# Recognition of ribosomal protein uS17 by a helical minibinder

A phenylalanine stands on a strand of the bacterial small ribosomal subunit protein uS17, an aromatic ring among positively charged lysines and arginines. This protein is the target of an 84-residue helical minibinder.

Target sequence: MSENKEIKTKFVLTGEVISDKMDKTVVVRVERTFMHPRYQKIMRSFKKYKVHDENESARLGDIVEFYEGRPLSKTKYMYLSRILKSTDLSH

Starting binder: DEEIERIVEIVKGFSYNEKRALMSFLQNIINAYYRDYPNDEDVLDARANAEAAVAFLEMGMMDLFYEDLDILLDFLEDIYEKYQ

Folding the sequences together gives this model.
């Protein structure tokens, strides 16, 4: 078994879709959590990302995984990888 | 956005006490929005981001401070446009 497989993981992020109003783009809210080392207080920070959704598969409220594509311009490109949790429970 | 990046570059020239005064000012603005819109998720997120930025400033983690300041200003811009 190769130990090196785990080192080549893409930089991926997970978050909640908070807007799906744009053509082939969703807005995803990502929470970052860290511990204040001196006061041992849990701190939270939030960032919104525009994520390309070519197939328009993600919906408002979905938990999604996405990754950063190679930057070729001033605008970073984030790309939908997969839907981890869907709000649609009908099936 | 380019304007927010320019503001952050200007803030890099501030003294520590000026950075603290800026954060107090921004937190007062956020608190005013919170009074009027206590359930708005952008307002709640802005409050959390401002607290994180102050923590990074107090710990001397300046790269993280500037990053969270940039994010906070984006939230404030969105809030302003929403309630303008």

The ring belongs to target Phe46. The binder meets it and its surroundings mainly through helices 3 and 4, with helix 3 also reaching target Phe34, His36 and Pro37. The structures and binding effects described here, however plausible, are computed predictions and not measurements. Each round makes one or two changes to the best design so far.

Round 1. The changes are p.Phe56Val in helix 3, where the ring rests against target Phe34, and p.Asp78His in helix 4, where the acid forms a salt bridge with target Lys48. Predicted binding after these changes is greatly reduced, and the starting design stays. No reliable complex emerges. Either the smaller side chain or the lost charge pair could be responsible.

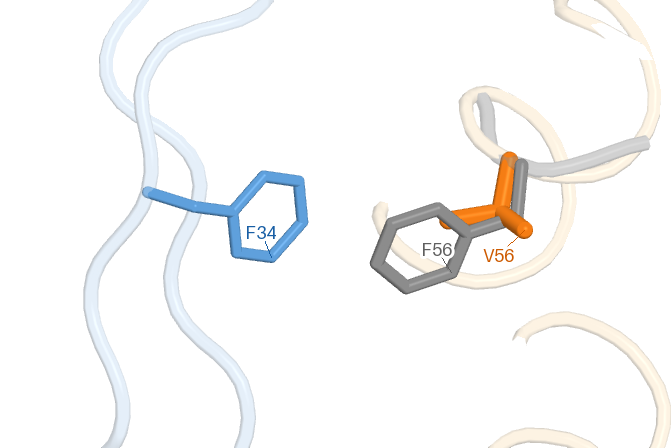
The p.Phe56Val change beside target Phe34, laid onto the earlier design's pose, with the old side chain gray, the new one orange and the target blue. In every panel, a dashed line is a polar contact in that particular model; the text counts only contacts that most of the models share.

Round 2. The change p.Asp45Gln replaces a helix 3 acid that pairs with target Arg29 and lies against target Phe46. The predicted outcome is a large loss of affinity, so Asp45 is kept. The variant cannot be placed with confidence. Glutamine is longer and neutral, which suggests that the charge of aspartate, its short reach or both matter here.

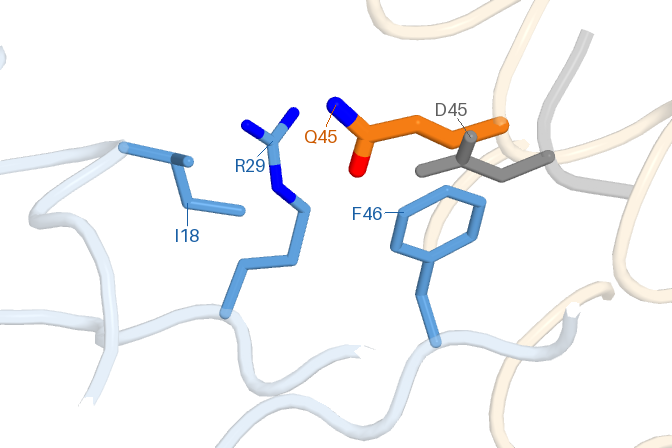
The p.Asp45Gln change with target Ile18, Arg29 and Phe46.

Round 3. In helix 4, p.Phe75Tyr adds a hydroxyl to a ring that touches target Phe46 and Lys48. Bearing this substitution, the binder is predicted to bind more strongly, and it becomes the best design so far. Tyr75 keeps both partners, while binder Asn49 loses a hydrogen bond to target Ser45. A ring with a polar tip may suit a site that is part aromatic and part charged, but the contacts do not explain the gain.

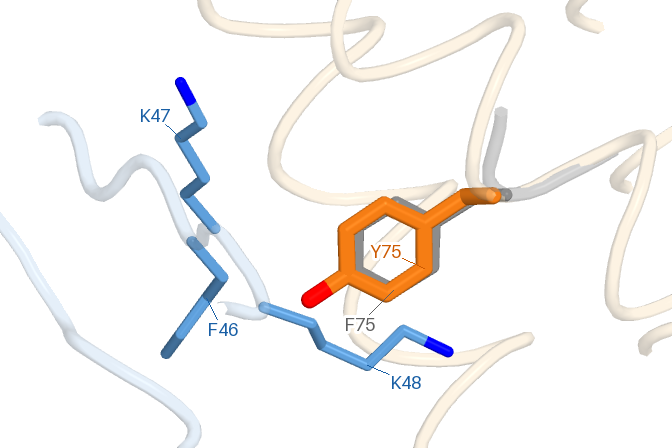
The p.Phe75Tyr change with target Phe46, Lys47 and Lys48.

Round 4. The change p.Tyr75Gly removes that same side chain from target Phe46 and Lys48. It is expected to render the binder far less potent than the best design so far, and Tyr75 stays. Gly75 makes no lasting contact, and a new salt bridge from binder Glu67 to target Lys47 does not compensate. The missing ring is the likely cause, and flexible glycine may also loosen the helix.

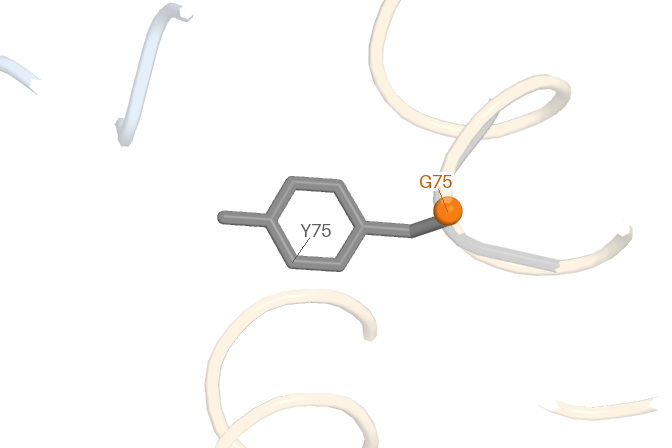
The p.Tyr75Gly change, with the earlier binder laid onto the new pose.

Round 5. The changes p.Ala48Gln in helix 3 and p.Tyr75Glu in helix 4 replace two neighbours of target Phe46, the second also touching target Lys48. Computed binding falls steeply, and both are discarded. No dependable pose is found. Glutamate could in principle pair with the lysine, but it probably cannot stand in for the ring, although the glutamine may share the blame.

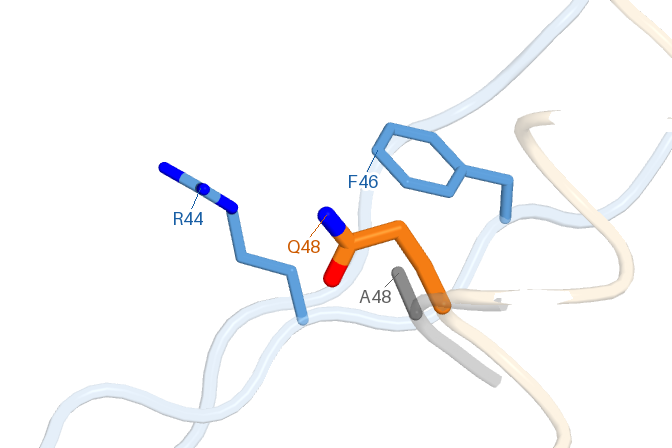
The p.Ala48Gln change with target Arg44 and Phe46.

Round 6. In helix 3, p.Asp45His and p.Ala48Gly alter two residues lying against target Phe46, with Asp45 also bridging to target Arg29. The prediction is a large loss of affinity, and neither is kept. The binder's placement becomes uncertain. Removing the aspartate may be enough, as in round 2, and glycine may add a cost in helix stability.

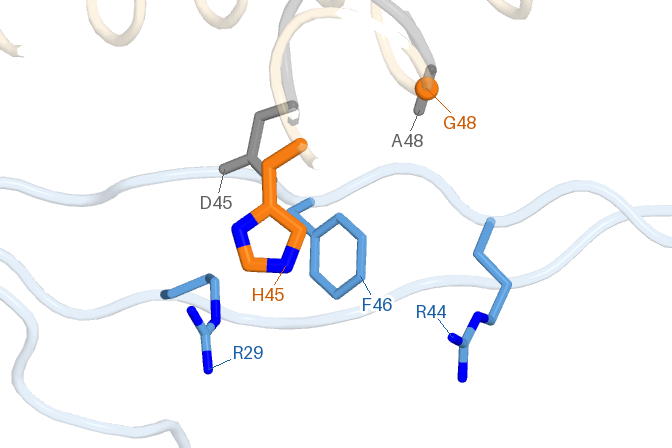
The p.Asp45His and p.Ala48Gly changes with target Arg29, Arg44 and Phe46.

Round 7. Here p.Asp45Ser replaces the same partner of target Arg29 and Phe46, while p.Ala52Phe enlarges a helix 3 residue that only grazes target Met43 and Arg44. With these substitutions, the binder is predicted to bind much less strongly, and both are dropped. No credible complex results. Serine cannot make the salt bridge, and phenylalanine may crowd the target strand.

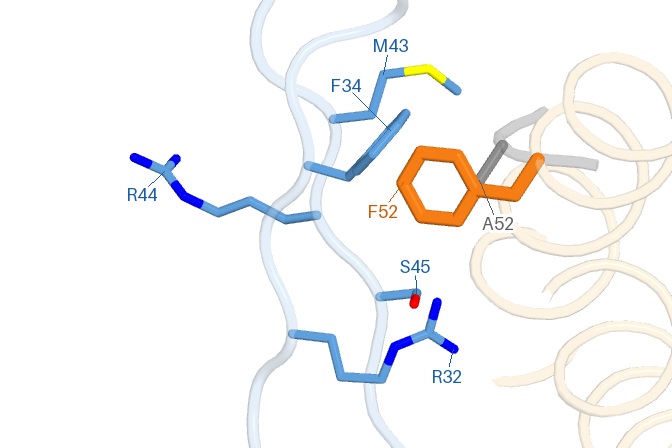
The p.Ala52Phe change with target Arg32, Phe34, Met43, Arg44 and Ser45.

Round 8. The change p.Glu2Ser replaces a helix 1 acid paired with target Lys74, and p.Asp68Pro replaces a helix 4 acid now in faint contact with target Ser45. Together they are expected to leave the binder far less potent, so neither is carried forward. The model settles on no clear arrangement. A proline disrupting helix 4 is a plausible cause, though the lost salt bridge cannot be excluded.

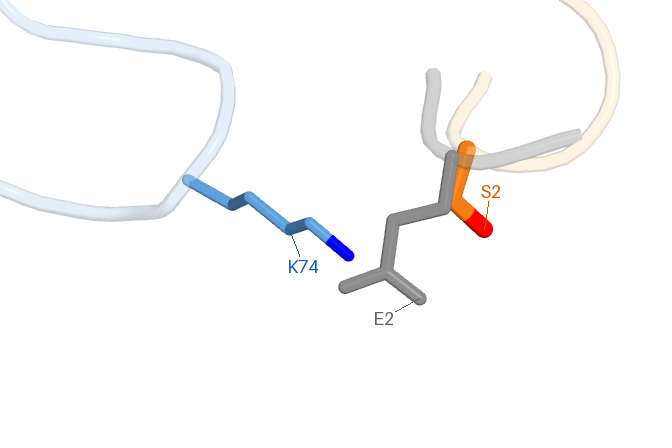
The p.Glu2Ser change near target Lys74, laid onto the earlier design's pose.

Round 9. Along helix 3, p.Ala48Tyr replaces a methyl group touching target Phe46, and p.Met59Leu replaces a side chain resting on target His36 and Pro37. Predicted binding after the pair is improved, and both join Tyr75 in the best design so far. Tyr48 reaches target Arg44 as well as Phe46, while Leu59 keeps the old contacts and adds target Phe34. Broader packing probably helps, but the credit cannot be divided.

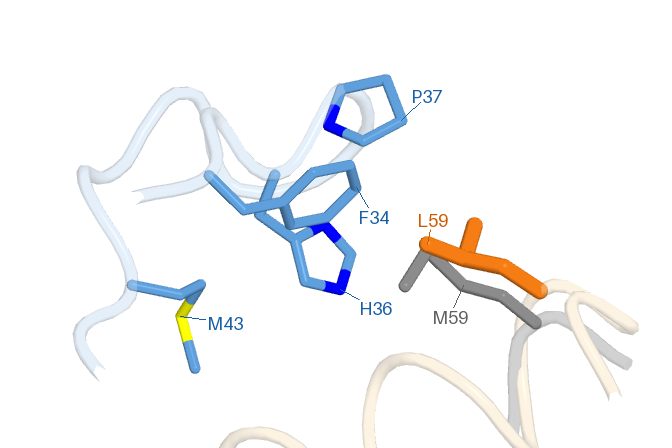
The p.Met59Leu change with target Phe34, His36, Pro37 and Met43.

Round 10. The change p.Tyr48Arg replaces the ring against target Arg44 and Phe46, and p.Asn49Leu replaces its helix 3 neighbour, which touches target Ser45 and hydrogen-bonds to the backbone of target Phe46. The computed outcome is a large loss of affinity, and both are rejected. No trustworthy pose remains. Arginine may be repelled by this basic surface, and a leucine side chain cannot make the hydrogen bond.

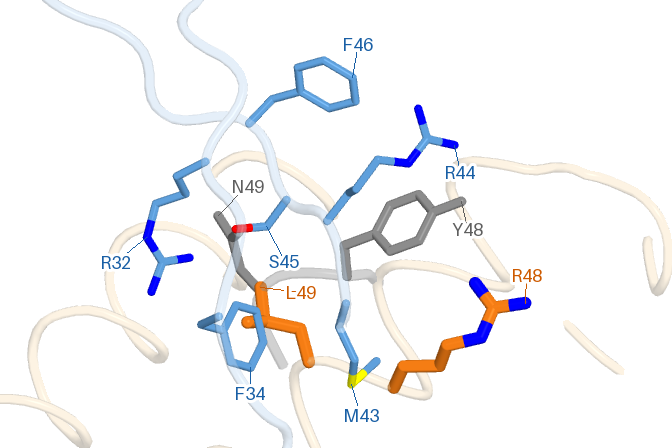
The p.Asn49Leu and p.Tyr48Arg changes with target residues including Arg44, Ser45 and Phe46.

Round 11. In helix 3, p.Asp45Glu lengthens the acid beside target Arg29 and Phe46, and p.Phe56Tyr adds a hydroxyl to the ring on target Phe34. Carrying both, the binder is predicted to bind far more weakly, and neither stays. Its position on the target is unresolved. Charge alone may not suffice at position 45, or the hydroxyl may be poorly accommodated at position 56.

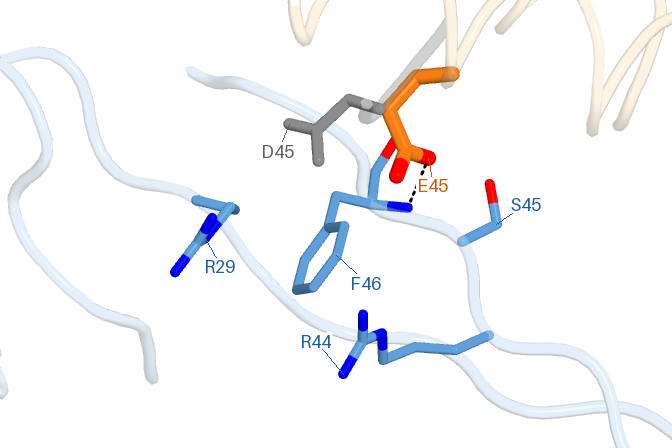
The p.Asp45Glu change with target Arg29, Arg44, Ser45 and Phe46.

Round 12. The change p.Asp1Ala alters the binder's first residue, which has no stable target contact, and p.Glu41Gln alters a helix 3 acid that brushes target Arg29. They are expected to leave the binder about equally potent, and they are not adopted. Ala1 likewise finds no partner, while Gln41 lies against target Arg29. Neither charge appears important.

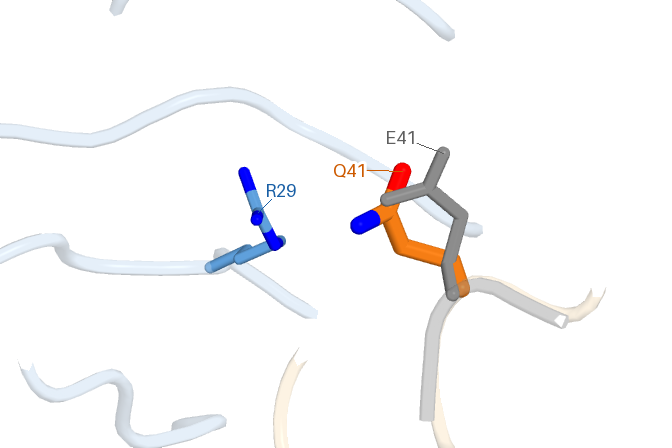
The p.Glu41Gln change with target Arg29.

Round 13. In helix 3, p.Ala52Val enlarges a residue in light contact with target Met43, Arg44 and Ser45, and p.Phe56Lys replaces the ring on target Phe34. Modelled binding improves, and both are carried forward. Val52 fits against target Phe34, Met43 and Ser45, and Lys56 still touches that phenylalanine, presumably through its hydrocarbon stem. Binder Ala55 gains contact with target Met43, while binder Glu67 and Asp68 lose salt bridges to target Arg32. Closer packing may outweigh those losses, though neither change is tested alone.

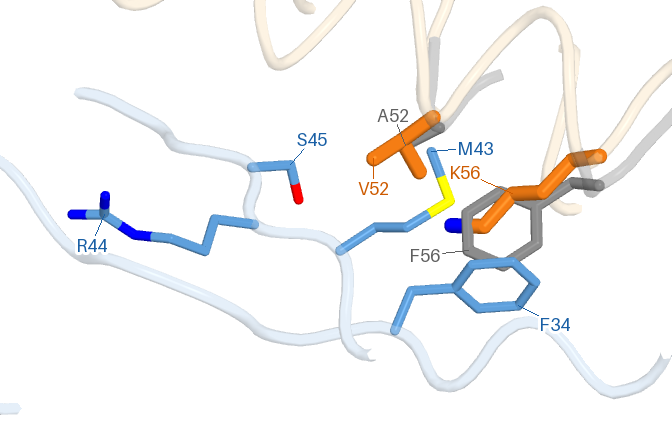
The p.Ala52Val and p.Phe56Lys changes with target Phe34, Met43, Arg44 and Ser45.

Round 14. The change p.Asp42Thr replaces a helix 3 acid paired with target Lys48, and p.Met61Gln replaces a loop residue leaning on target Phe34. The predicted result is a large loss of affinity, so both are set aside. No convincing complex forms. The missing charge, the more polar side chain beside the ring, or both may account for it.

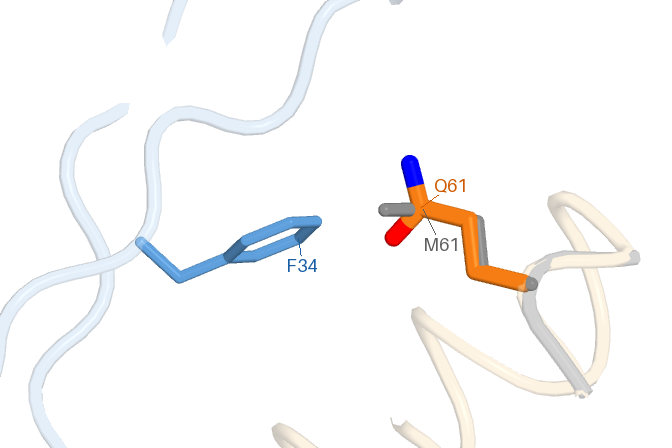
The p.Met61Gln change beside target Phe34, laid onto the earlier design's pose.

Round 15. The change p.Val52Ile adds one carbon to the side chain lying among target Phe34, Met43 and Ser45. Bearing it, the binder is predicted to bind less strongly, and Val52 stays. Ile52 touches the same residues, so the contacts alone do not explain the decline. The space may simply fit valine better than anything larger.

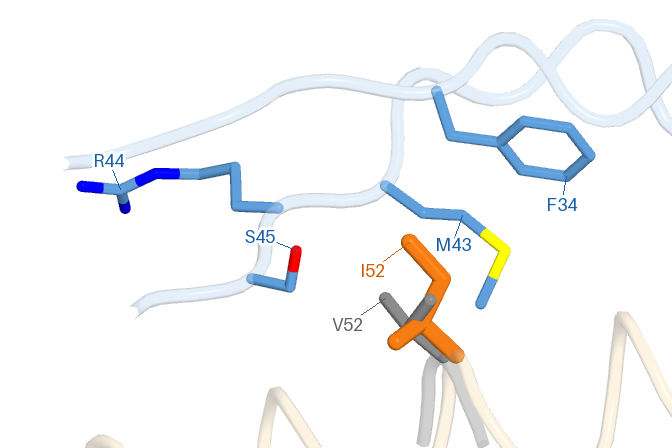
The p.Val52Ile change with target Phe34, Met43, Arg44 and Ser45.

Round 16. Here p.Asp1Glu alters the unengaged first residue, and p.Glu41Gln neutralizes an acid that now forms a salt bridge with target Arg29. The pair is expected to leave potency about the same, and the best design so far stands. Glu1 makes no stable contact, and Gln41 touches the arginine without the charge pair. That bridge seems dispensable, perhaps because binder Asp45 already pairs with the same residue.

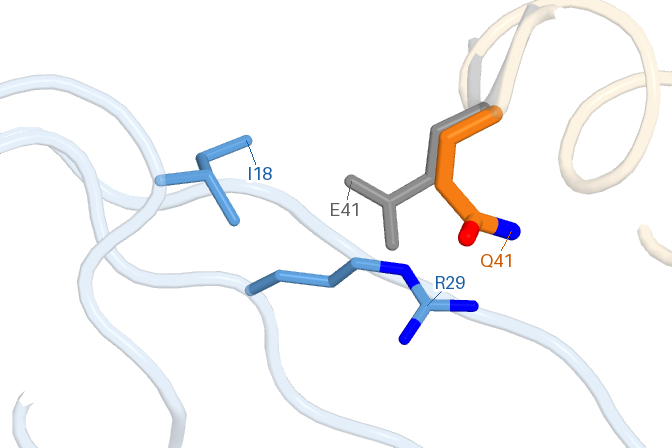
The p.Glu41Gln change with target Ile18 and Arg29.

Round 17. The change p.Glu41Lys reverses the charge paired with target Arg29, and p.Asn49Glu replaces the amide that touches target Ser45 and Phe46 and hydrogen-bonds to the latter's backbone. Predicted binding is sharply reduced, and neither is kept. The variant has no well-defined pose. Lysine may repel the arginine, and glutamate may be a poor substitute because its charged side chain cannot donate a hydrogen bond.

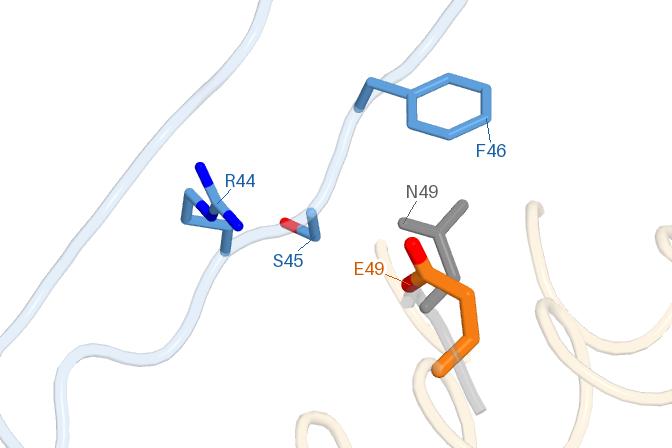
The p.Asn49Glu change with target Arg44, Ser45 and Phe46.

The overall best is the design from round 13, carrying p.Ala48Tyr, p.Ala52Val, p.Phe56Lys, p.Met59Leu and p.Phe75Tyr. It is predicted to bind far better than the starting design, and its interface is modelled with confidence.

Final binder: DEEIERIVEIVKGFSYNEKRALMSFLQNIINAYYRDYPNDEDVLDARYNAEVAVAKLELGMMDLFYEDLDILLDYLEDIYEKYQ

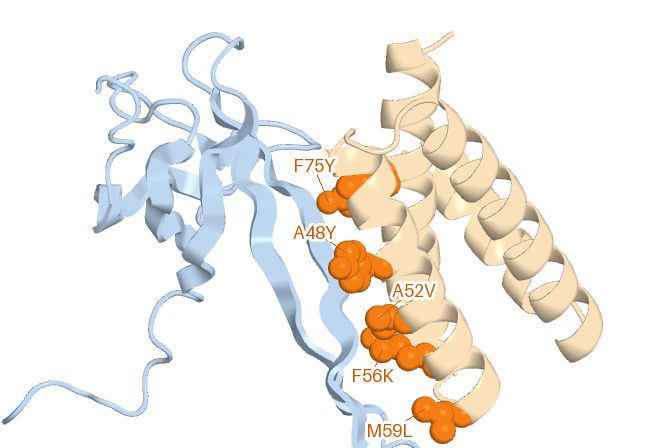
The whole final complex, with the target pale blue, the binder pale orange and the side chains that differ from the start as orange spheres.

The predictions favor a binder that surrounds target Phe46 and offers acids to the basic residues nearby. The clearest evidence supports aspartate at binder position 45, paired with target Arg29, and an aromatic ring at position 75, preferably tyrosine, against target Phe46 and Lys48. Paired changes give less direct support to binder Tyr48, to Asn49 with its hydrogen bond to the target backbone, and to Asp42 and Asp78 as partners of target Lys48.

Around target Phe34, the predictions favor moderately sized nonpolar side chains: valine at binder position 52, leucine at 59 and methionine at 61. Position 56 need not be aromatic, at least alongside Val52, and positions 1 and 41 can do without their charge. The changes to avoid are replacing binder Asp45, removing the ring at 75 and going larger than valine at 52. Glycine or proline within the contacting helices, and new positive charges facing the target's arginines, also appear unfavorable, although their effects are not isolated.